# Mutating a minibinder against glutamyl-tRNA amidotransferase

The target is glutamyl-tRNA amidotransferase from Candidatus Spechtbacteria.

Target sequence: MSAKKQVQQDLVVATKQNDELVRSVLRLLLSEINLKEIELGKKEEGLSEEEIQQVVLREMKKRVEAVEQYTRGGREELAARERDEAEVLKKYAPEQIGDEELISIIDDTIKKVGASNISDIGKVMRGVMAAVGSRADGSRVSAMVRERLSR

Starting binder: DRDVEYIIYRREVEKEALEAIGEASSPEEAAELIREILRRWRDEHPDAPPIREAIEPFIEKVLRALELLGQ

A model of the two together, with the target as the first chain:
Amino acid sequence: MSAKKQVQQDLVVATKQNDELVRSVLRLLLSEINLKEIELGKKEEGLSEEEIQQVVLREMKKRVEAVEQYTRGGREELAARERDEAEVLKKYAPEQIGDEELISIIDDTIKKVGASNISDIGKVMRGVMAAVGSRADGSRVSAMVRERLSR
Amino acid sequence: DRDVEYIIYRREVEKEALEAIGEASSPEEAAELIREILRRWRDEHPDAPPIREAIEPFIEKVLRALELLGQ
């Protein structure tokens, strides 16, 4: 079953259960998916599974950023709602690789490209991102690569 | 706090517009619902700074997508 169909099915369930949080989040997610389909000219074929995962990740990032902004502004009730929304979206996000696996990939990539210092970060990043794709955030990877190259 | 108010309004309008898109039967209906959302929001927040500028890029993106559907 496609991720979009799974979201549609889960929305039906949430509506029957009167789960306002899940219903609201999934309606927003479906609208964003539909807009992306139009933007990419994929109305008939729909988004690929990877494209849907990217929409989910972007929608989660929006909520994480809102949490930070609401927390700085002293609006903890709004931050809590955005946090809860991000948790709902997590079900549809690609599983992220753990630090141990990511470090292994980084170290292997460093060896393969012959990297020895921070000036080599570009080569390392290209290799690591090719291997992990959407399973690790680029900012997370960049921070770890910098740390590993500074040792 | 003023920056936080802008963020709140922007997110609320964006969420309402997305919900309207999911409910609409046609691009024309979606555009009409979005315009009504903006009108209501402005009526309810007459003292708000020019939030149209804060949400205009999102609204332009949505309206452009709806035009593509009409073709």

Every structure and outcome here comes from a computational prediction, not from an experiment.

## Step 1: I7F and E23D

With I7F and E23D, both in the binder's first helix, predicted affinity rises. F7 keeps isoleucine's contacts with target Q69 and Y70 and also reaches A66, while the shorter D23 preserves the salt bridge to target R27. The ring's broader surface is a plausible cause, though the mutations arrive together. This becomes the running best.

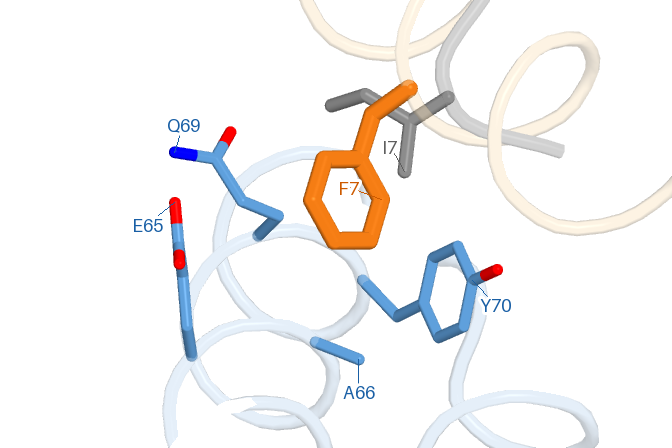
I7F beside target E65, A66, Q69 and Y70, with the old side chain gray, the new one orange and target residues blue. Throughout, dashed lines are the polar contacts of just the one model drawn; some don't hold up in repeat predictions, and the text doesn't count them.

## Step 2: H45Y

H45Y is predicted to be tolerated, with no clear gain. Neither histidine nor tyrosine makes steady contact with the target from this binder loop, and the running best keeps H45.

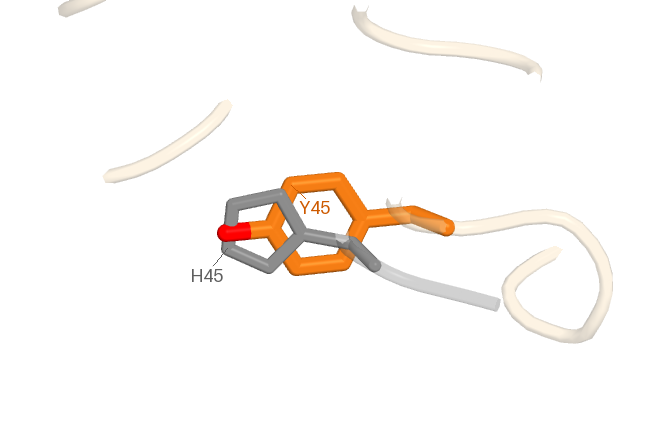
H45Y, with no target residue near enough to draw.

## Step 3: A65L

A65L, in the binder's third helix, is predicted to boost binding. Alanine only grazes target I38, whereas leucine rests against L35, I38 and E39. The larger nonpolar side chain probably covers a hydrophobic patch that a methyl group leaves exposed. L65 joins the running best.

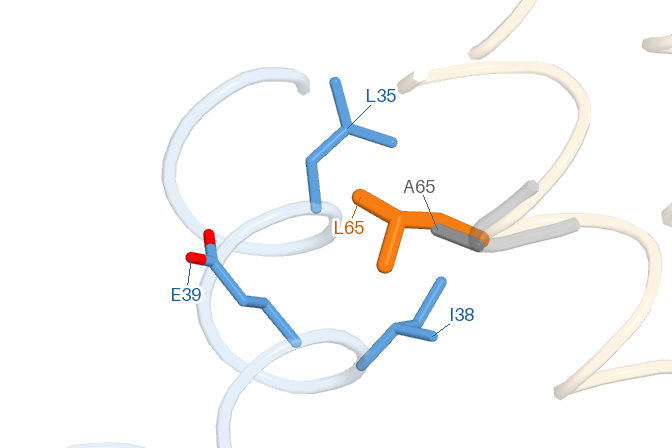
A65L with target L35, I38 and E39.

## Step 4: F7I, R11I and L69I

Predicted affinity falls with F7I, R11I and L69I. Back as isoleucine, binder position 7 holds target Q69 but loses A66 and Y70. I11 escapes the like charge of target R63 but gives up the salt bridge to E82, and binder I69 keeps target I38 while losing K43. Any of these losses could matter, and the set is dropped.

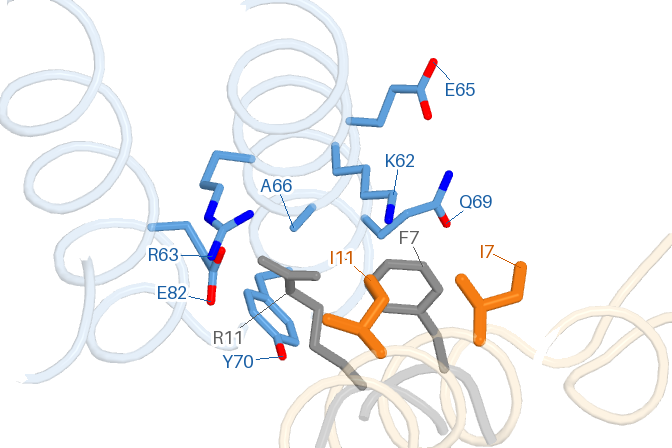
R11I and F7I near target K62, R63, E65, A66, Q69, Y70 and E82.

## Step 5: F7W, L18H, I21T and G22Y

Together, F7W, L18H, I21T and G22Y are predicted to be severely damaging. W7 trades target Y70 for E65. H18 hydrogen-bonds to target E32 but loses leucine's packing and backbone hydrogen bond with S31, and T21 lets go of target L35.

Y22 does reach target R27, as does binder E19 through a new salt bridge. The lost nonpolar packing may outweigh these additions, and none of the mutations is kept.

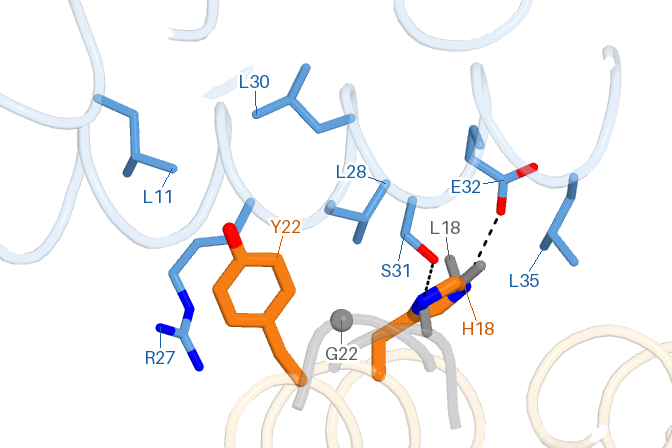
L18H and G22Y among target L11, R27, L28, L30, S31, E32 and L35.

## Step 6: L63I

Predicted affinity hardly moves with L63I. Although it sits in the binder's third helix, neither isomer steadily touches the target, so the interface has little reason to respond. L63 stays.

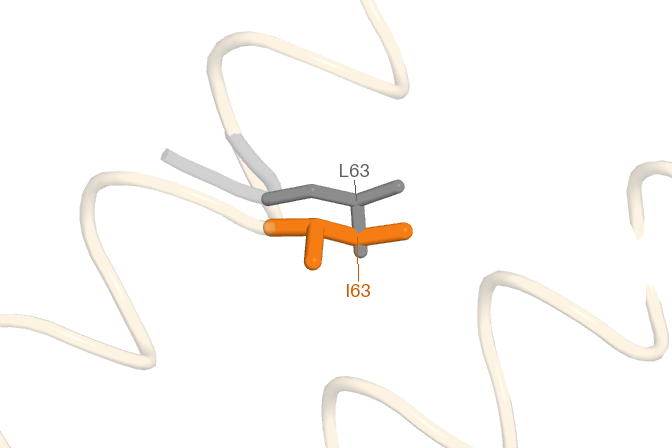
L63I, with no target residue close enough to show.

## Step 7: V62I, L68R and G70I

The third-helix trio V62I, L68R and G70I is computed to be favorable. I62 rests on target L35 as valine did, and binder I70, like glycine, has no steady target contact.

The clearest change is at binder position 68. Where leucine had no lasting contact, arginine lies against target I38 and hydrogen-bonds to the backbone of I38 and E39. Its long arm and hydrogen-bond donors suit backbone carbonyls, making it a likely but unproven contributor. All three are carried forward.

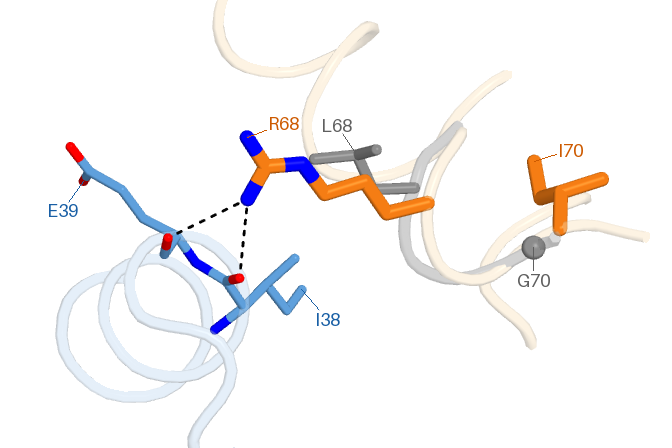
L68R and G70I with target I38 and E39.

## Step 8: I8A, I21V and K61R

I8A, I21V and K61R leave predicted affinity about level. In the binder's first helix, A8 keeps target Y70 but loses L78, and V21 keeps target L35 but loses S31. R61, in the third helix, retains lysine's salt bridge to target E39. The trimmed contacts appear dispensable in this combination, but the running best is unchanged.

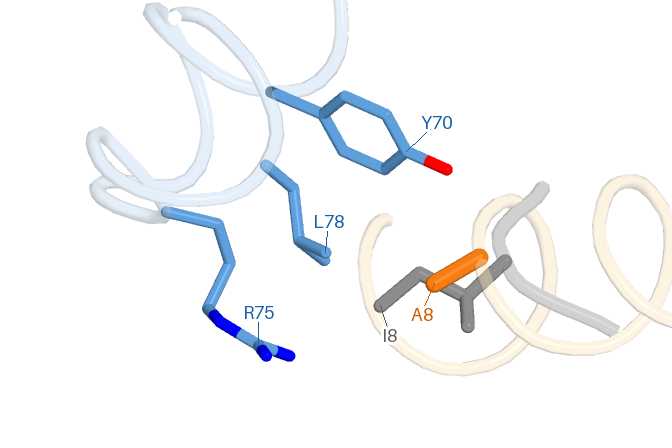
I8A beside target Y70, R75 and L78.

## Step 9: K61R

On its own, K61R is predicted to be neutral. Both side chains pair with target E39, suggesting that either positive group serves equally well. K61 remains.

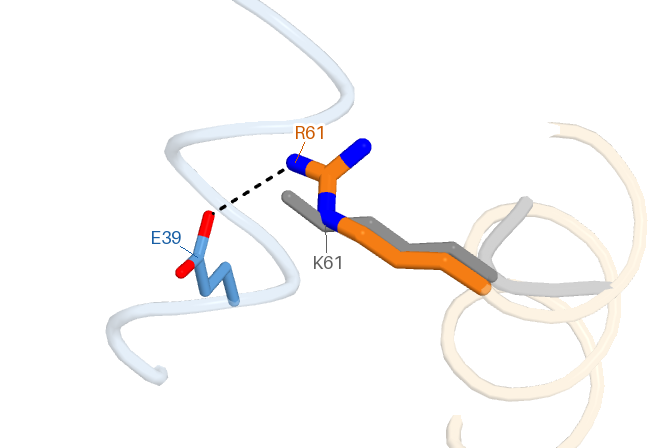
K61R and target E39.

## Step 10: G22A and L63I

G22A with L63I is computed to be tolerated, without improvement. Glycine only brushes target R27 and S31, while A22 leans on R27 and makes a backbone hydrogen bond to S31. Binder I8 also picks up target R75, and I63 stays out of contact. The added contacts bring no clear benefit, and the pair is set aside.

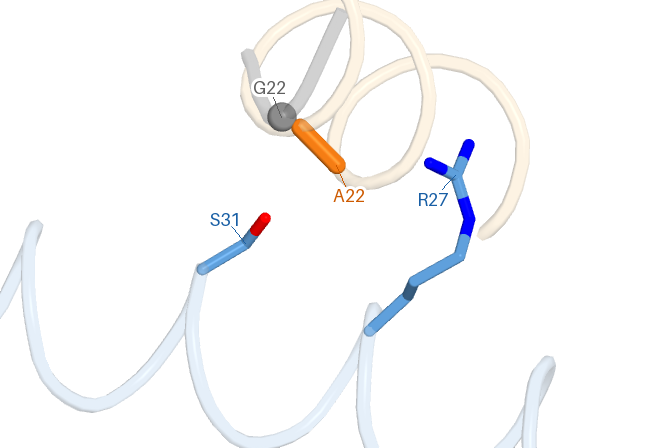
G22A next to target R27 and S31.

## Step 11: F7E, E19Q, K61R and L65T

The combination of F7E, E19Q, K61R and L65T is predicted to diminish binding. E7 retains target Y70 but loses A66 and Q69. T65 reaches the same target residues as leucine, though with less nonpolar surface. Q19, like glutamate, only skims the target, and R61 still pairs with target E39. More polar side chains at binder positions 7 and 65 are the likeliest cost, and the running best stands.

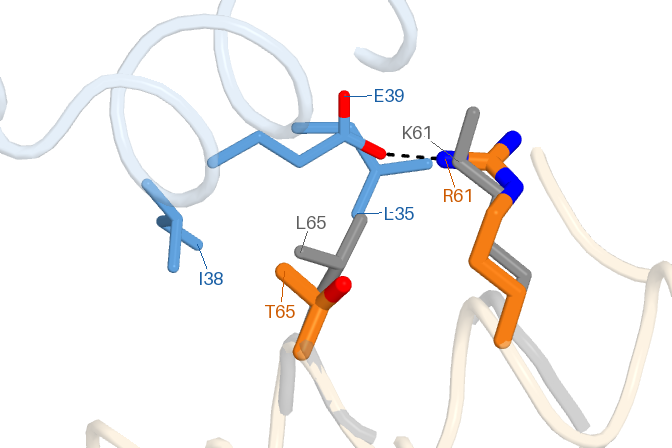
L65T and K61R with target L35, I38 and E39.

## Step 12: I8T, G22K, D23P and R68K

Predicted affinity decreases with I8T, G22K, D23P and R68K. T8 and K22 touch the target only lightly. P23 loses the salt bridge to target R27, and proline may also strain the helix. K68 still lies against target I38 but lacks arginine's hydrogen bonds to the backbone. The blame cannot be divided, and all four are discarded.

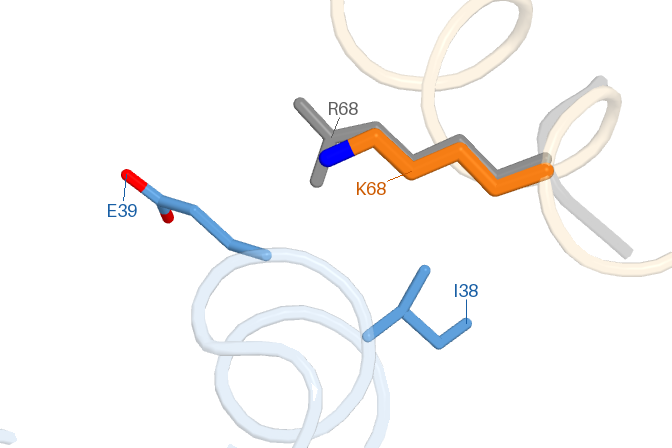
R68K beside target I38 and E39.

## Step 13: E36A and K61R

E36A and K61R make little difference to predicted binding. Position 36, in the binder's second helix, has no steady target contact as either residue, and R61 again preserves the bridge to target E39. Neither is adopted.

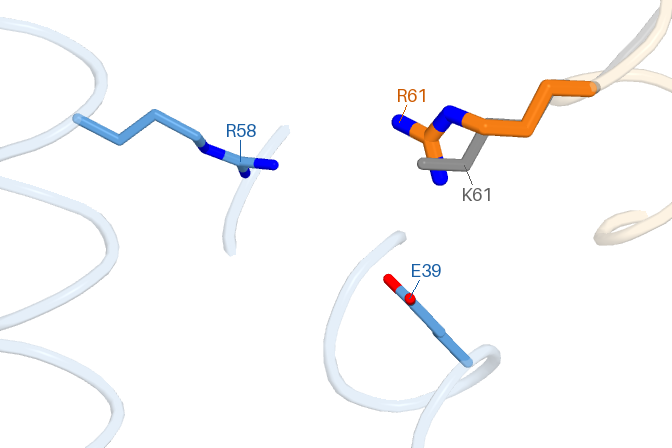
K61R near target E39 and R58.

## Step 14: D1S, R2P, G22A and P50G

The set of D1S, R2P, G22A and P50G is predicted to be advantageous. As in step 10, A22 engages target R27 and S31, and binder I8 gains target R75. Binder positions 1 and 2, at the N-terminus, and 50, in the third helix, have no steady target contact before or after.

The same added contacts brought no gain earlier, so they do not explain this result, and an indirect effect on the binder's shape is possible. All four enter the running best.

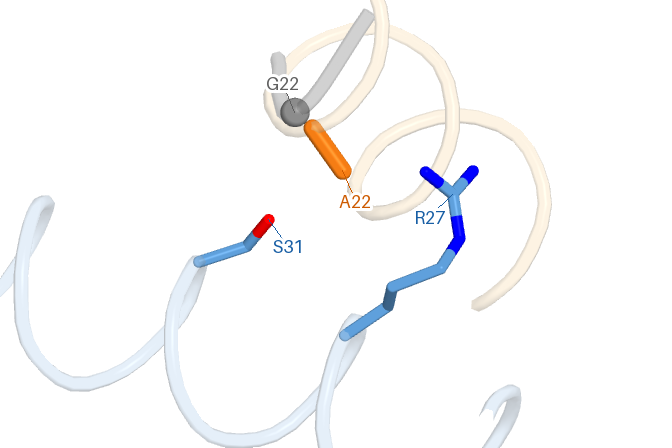
G22A with target R27 and S31.

## Step 15: I8A

I8A alone is predicted to be tolerated. Alanine keeps target Y70 while giving up R75 and L78, which suggests, as step 8 did, that bulk here adds little. The running best retains I8.

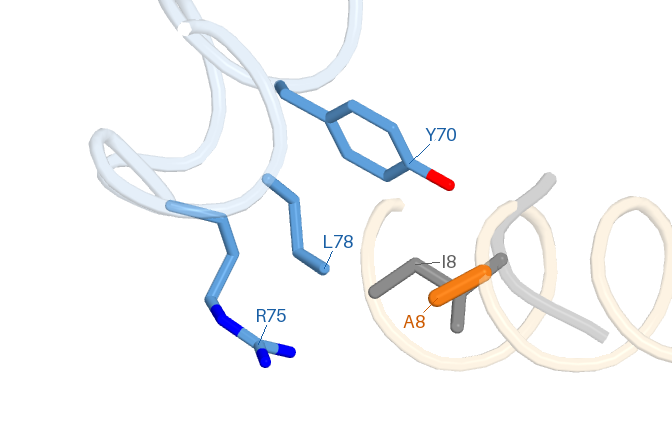
I8A facing target Y70, R75 and L78.

## Step 16: L66A

Predicted affinity falls sharply with L66A. This third-helix leucine only grazes target I38. Alanine loses that touch, and binder A22 slips off target R27, but such small changes hardly account for the drop. L66 may instead support the packing that holds the binder's helices in position. It stays.

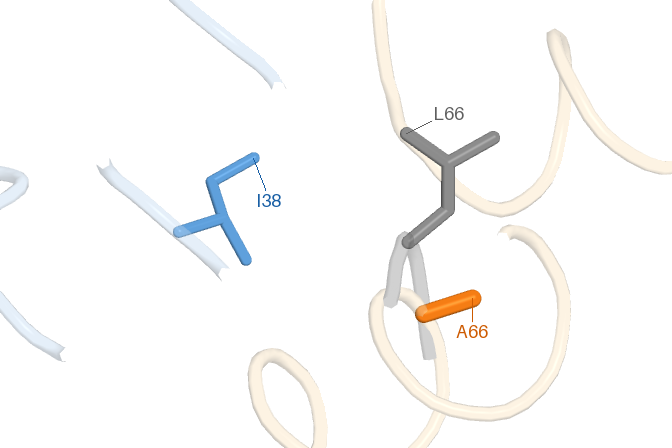
L66A near target I38.

## Step 17: F7R, K15N, L18N and D23E

F7R, K15N, L18N and D23E are computed to be strongly unfavorable. R7 loses target Q69, and neutral N15 forfeits the salt bridges to target E82 and E85, although binder R11 picks up E85. N18 hydrogen-bonds to target S31 but no longer covers E32, and E23 only brushes target R27. Contacts thin out along the whole first helix, so no single cause stands out. The set is rejected.

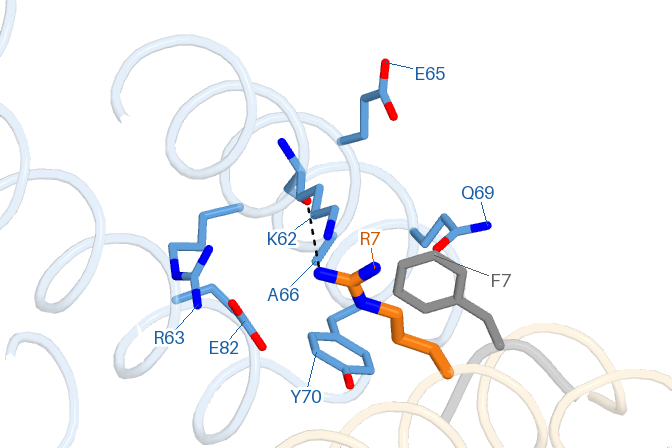
F7R among target K62, R63, E65, A66, Q69, Y70 and E82.

## Step 18: V4I, L18D, D23E and L66V

With V4I, L18D, D23E and L66V, predicted affinity decreases steeply. I4 adds target Y70 to its contact with G73. D18 keeps leucine's neighbors but brings a negative charge close to target E32 and E59, where repulsion is likely. E23 again lacks the bridge to target R27, V66 only skims target L35, and binder R68 loses its hydrogen bond to target I38. Shrinking L66 could itself be costly, as in step 16. Nothing is carried forward.

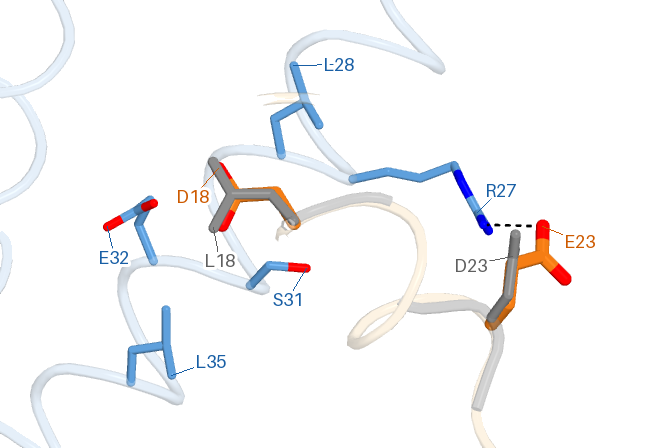
L18D and D23E with target R27, L28, S31, E32 and L35.

## The resulting design

The overall best comes from step 14 and carries D1S, R2P, I7F, G22A, E23D, P50G, V62I, A65L, L68R and G70I. It is predicted to bind far better than the start, with a confidently modelled interface.

Final binder: SPDVEYFIYRREVEKEALEAIADASSPEEAAELIREILRRWRDEHPDAPGIREAIEPFIEKILRLLERLIQ

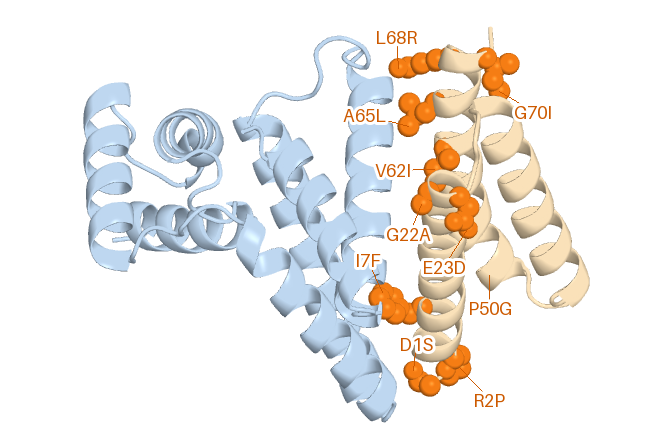
The final complex, with the target pale blue, the binder pale orange and side chains that differ from the start as orange spheres.

## What this target wants

Along the binder's first helix, the predictions favor phenylalanine at 7 against target A66, Q69 and Y70, and leucine at 18 against target L28, S31 and E32. They also favor complementary charges: binder R11 and K15 for target E82 and E85, and binder D23 for target R27. This evidence comes from grouped mutations, so each position's share is uncertain.

Target L35 and I38 draw nonpolar side chains at binder positions 21, 62, 65 and 69, with the clearest support for L65. Beside them, the favored design has arginine at 68 to reach the target's backbone, while lysine and arginine serve equally at 61 opposite target E39. Binder position 8 can be as small as alanine, and the swaps tried at 36, 45 and 63 matter little.

The predictions argue against polar or charged replacements at binder positions 7, 18 and 65, and against losing the salt bridges. Above all, they warn against shrinking L66, which seems to matter much more than its slight contact with the target suggests.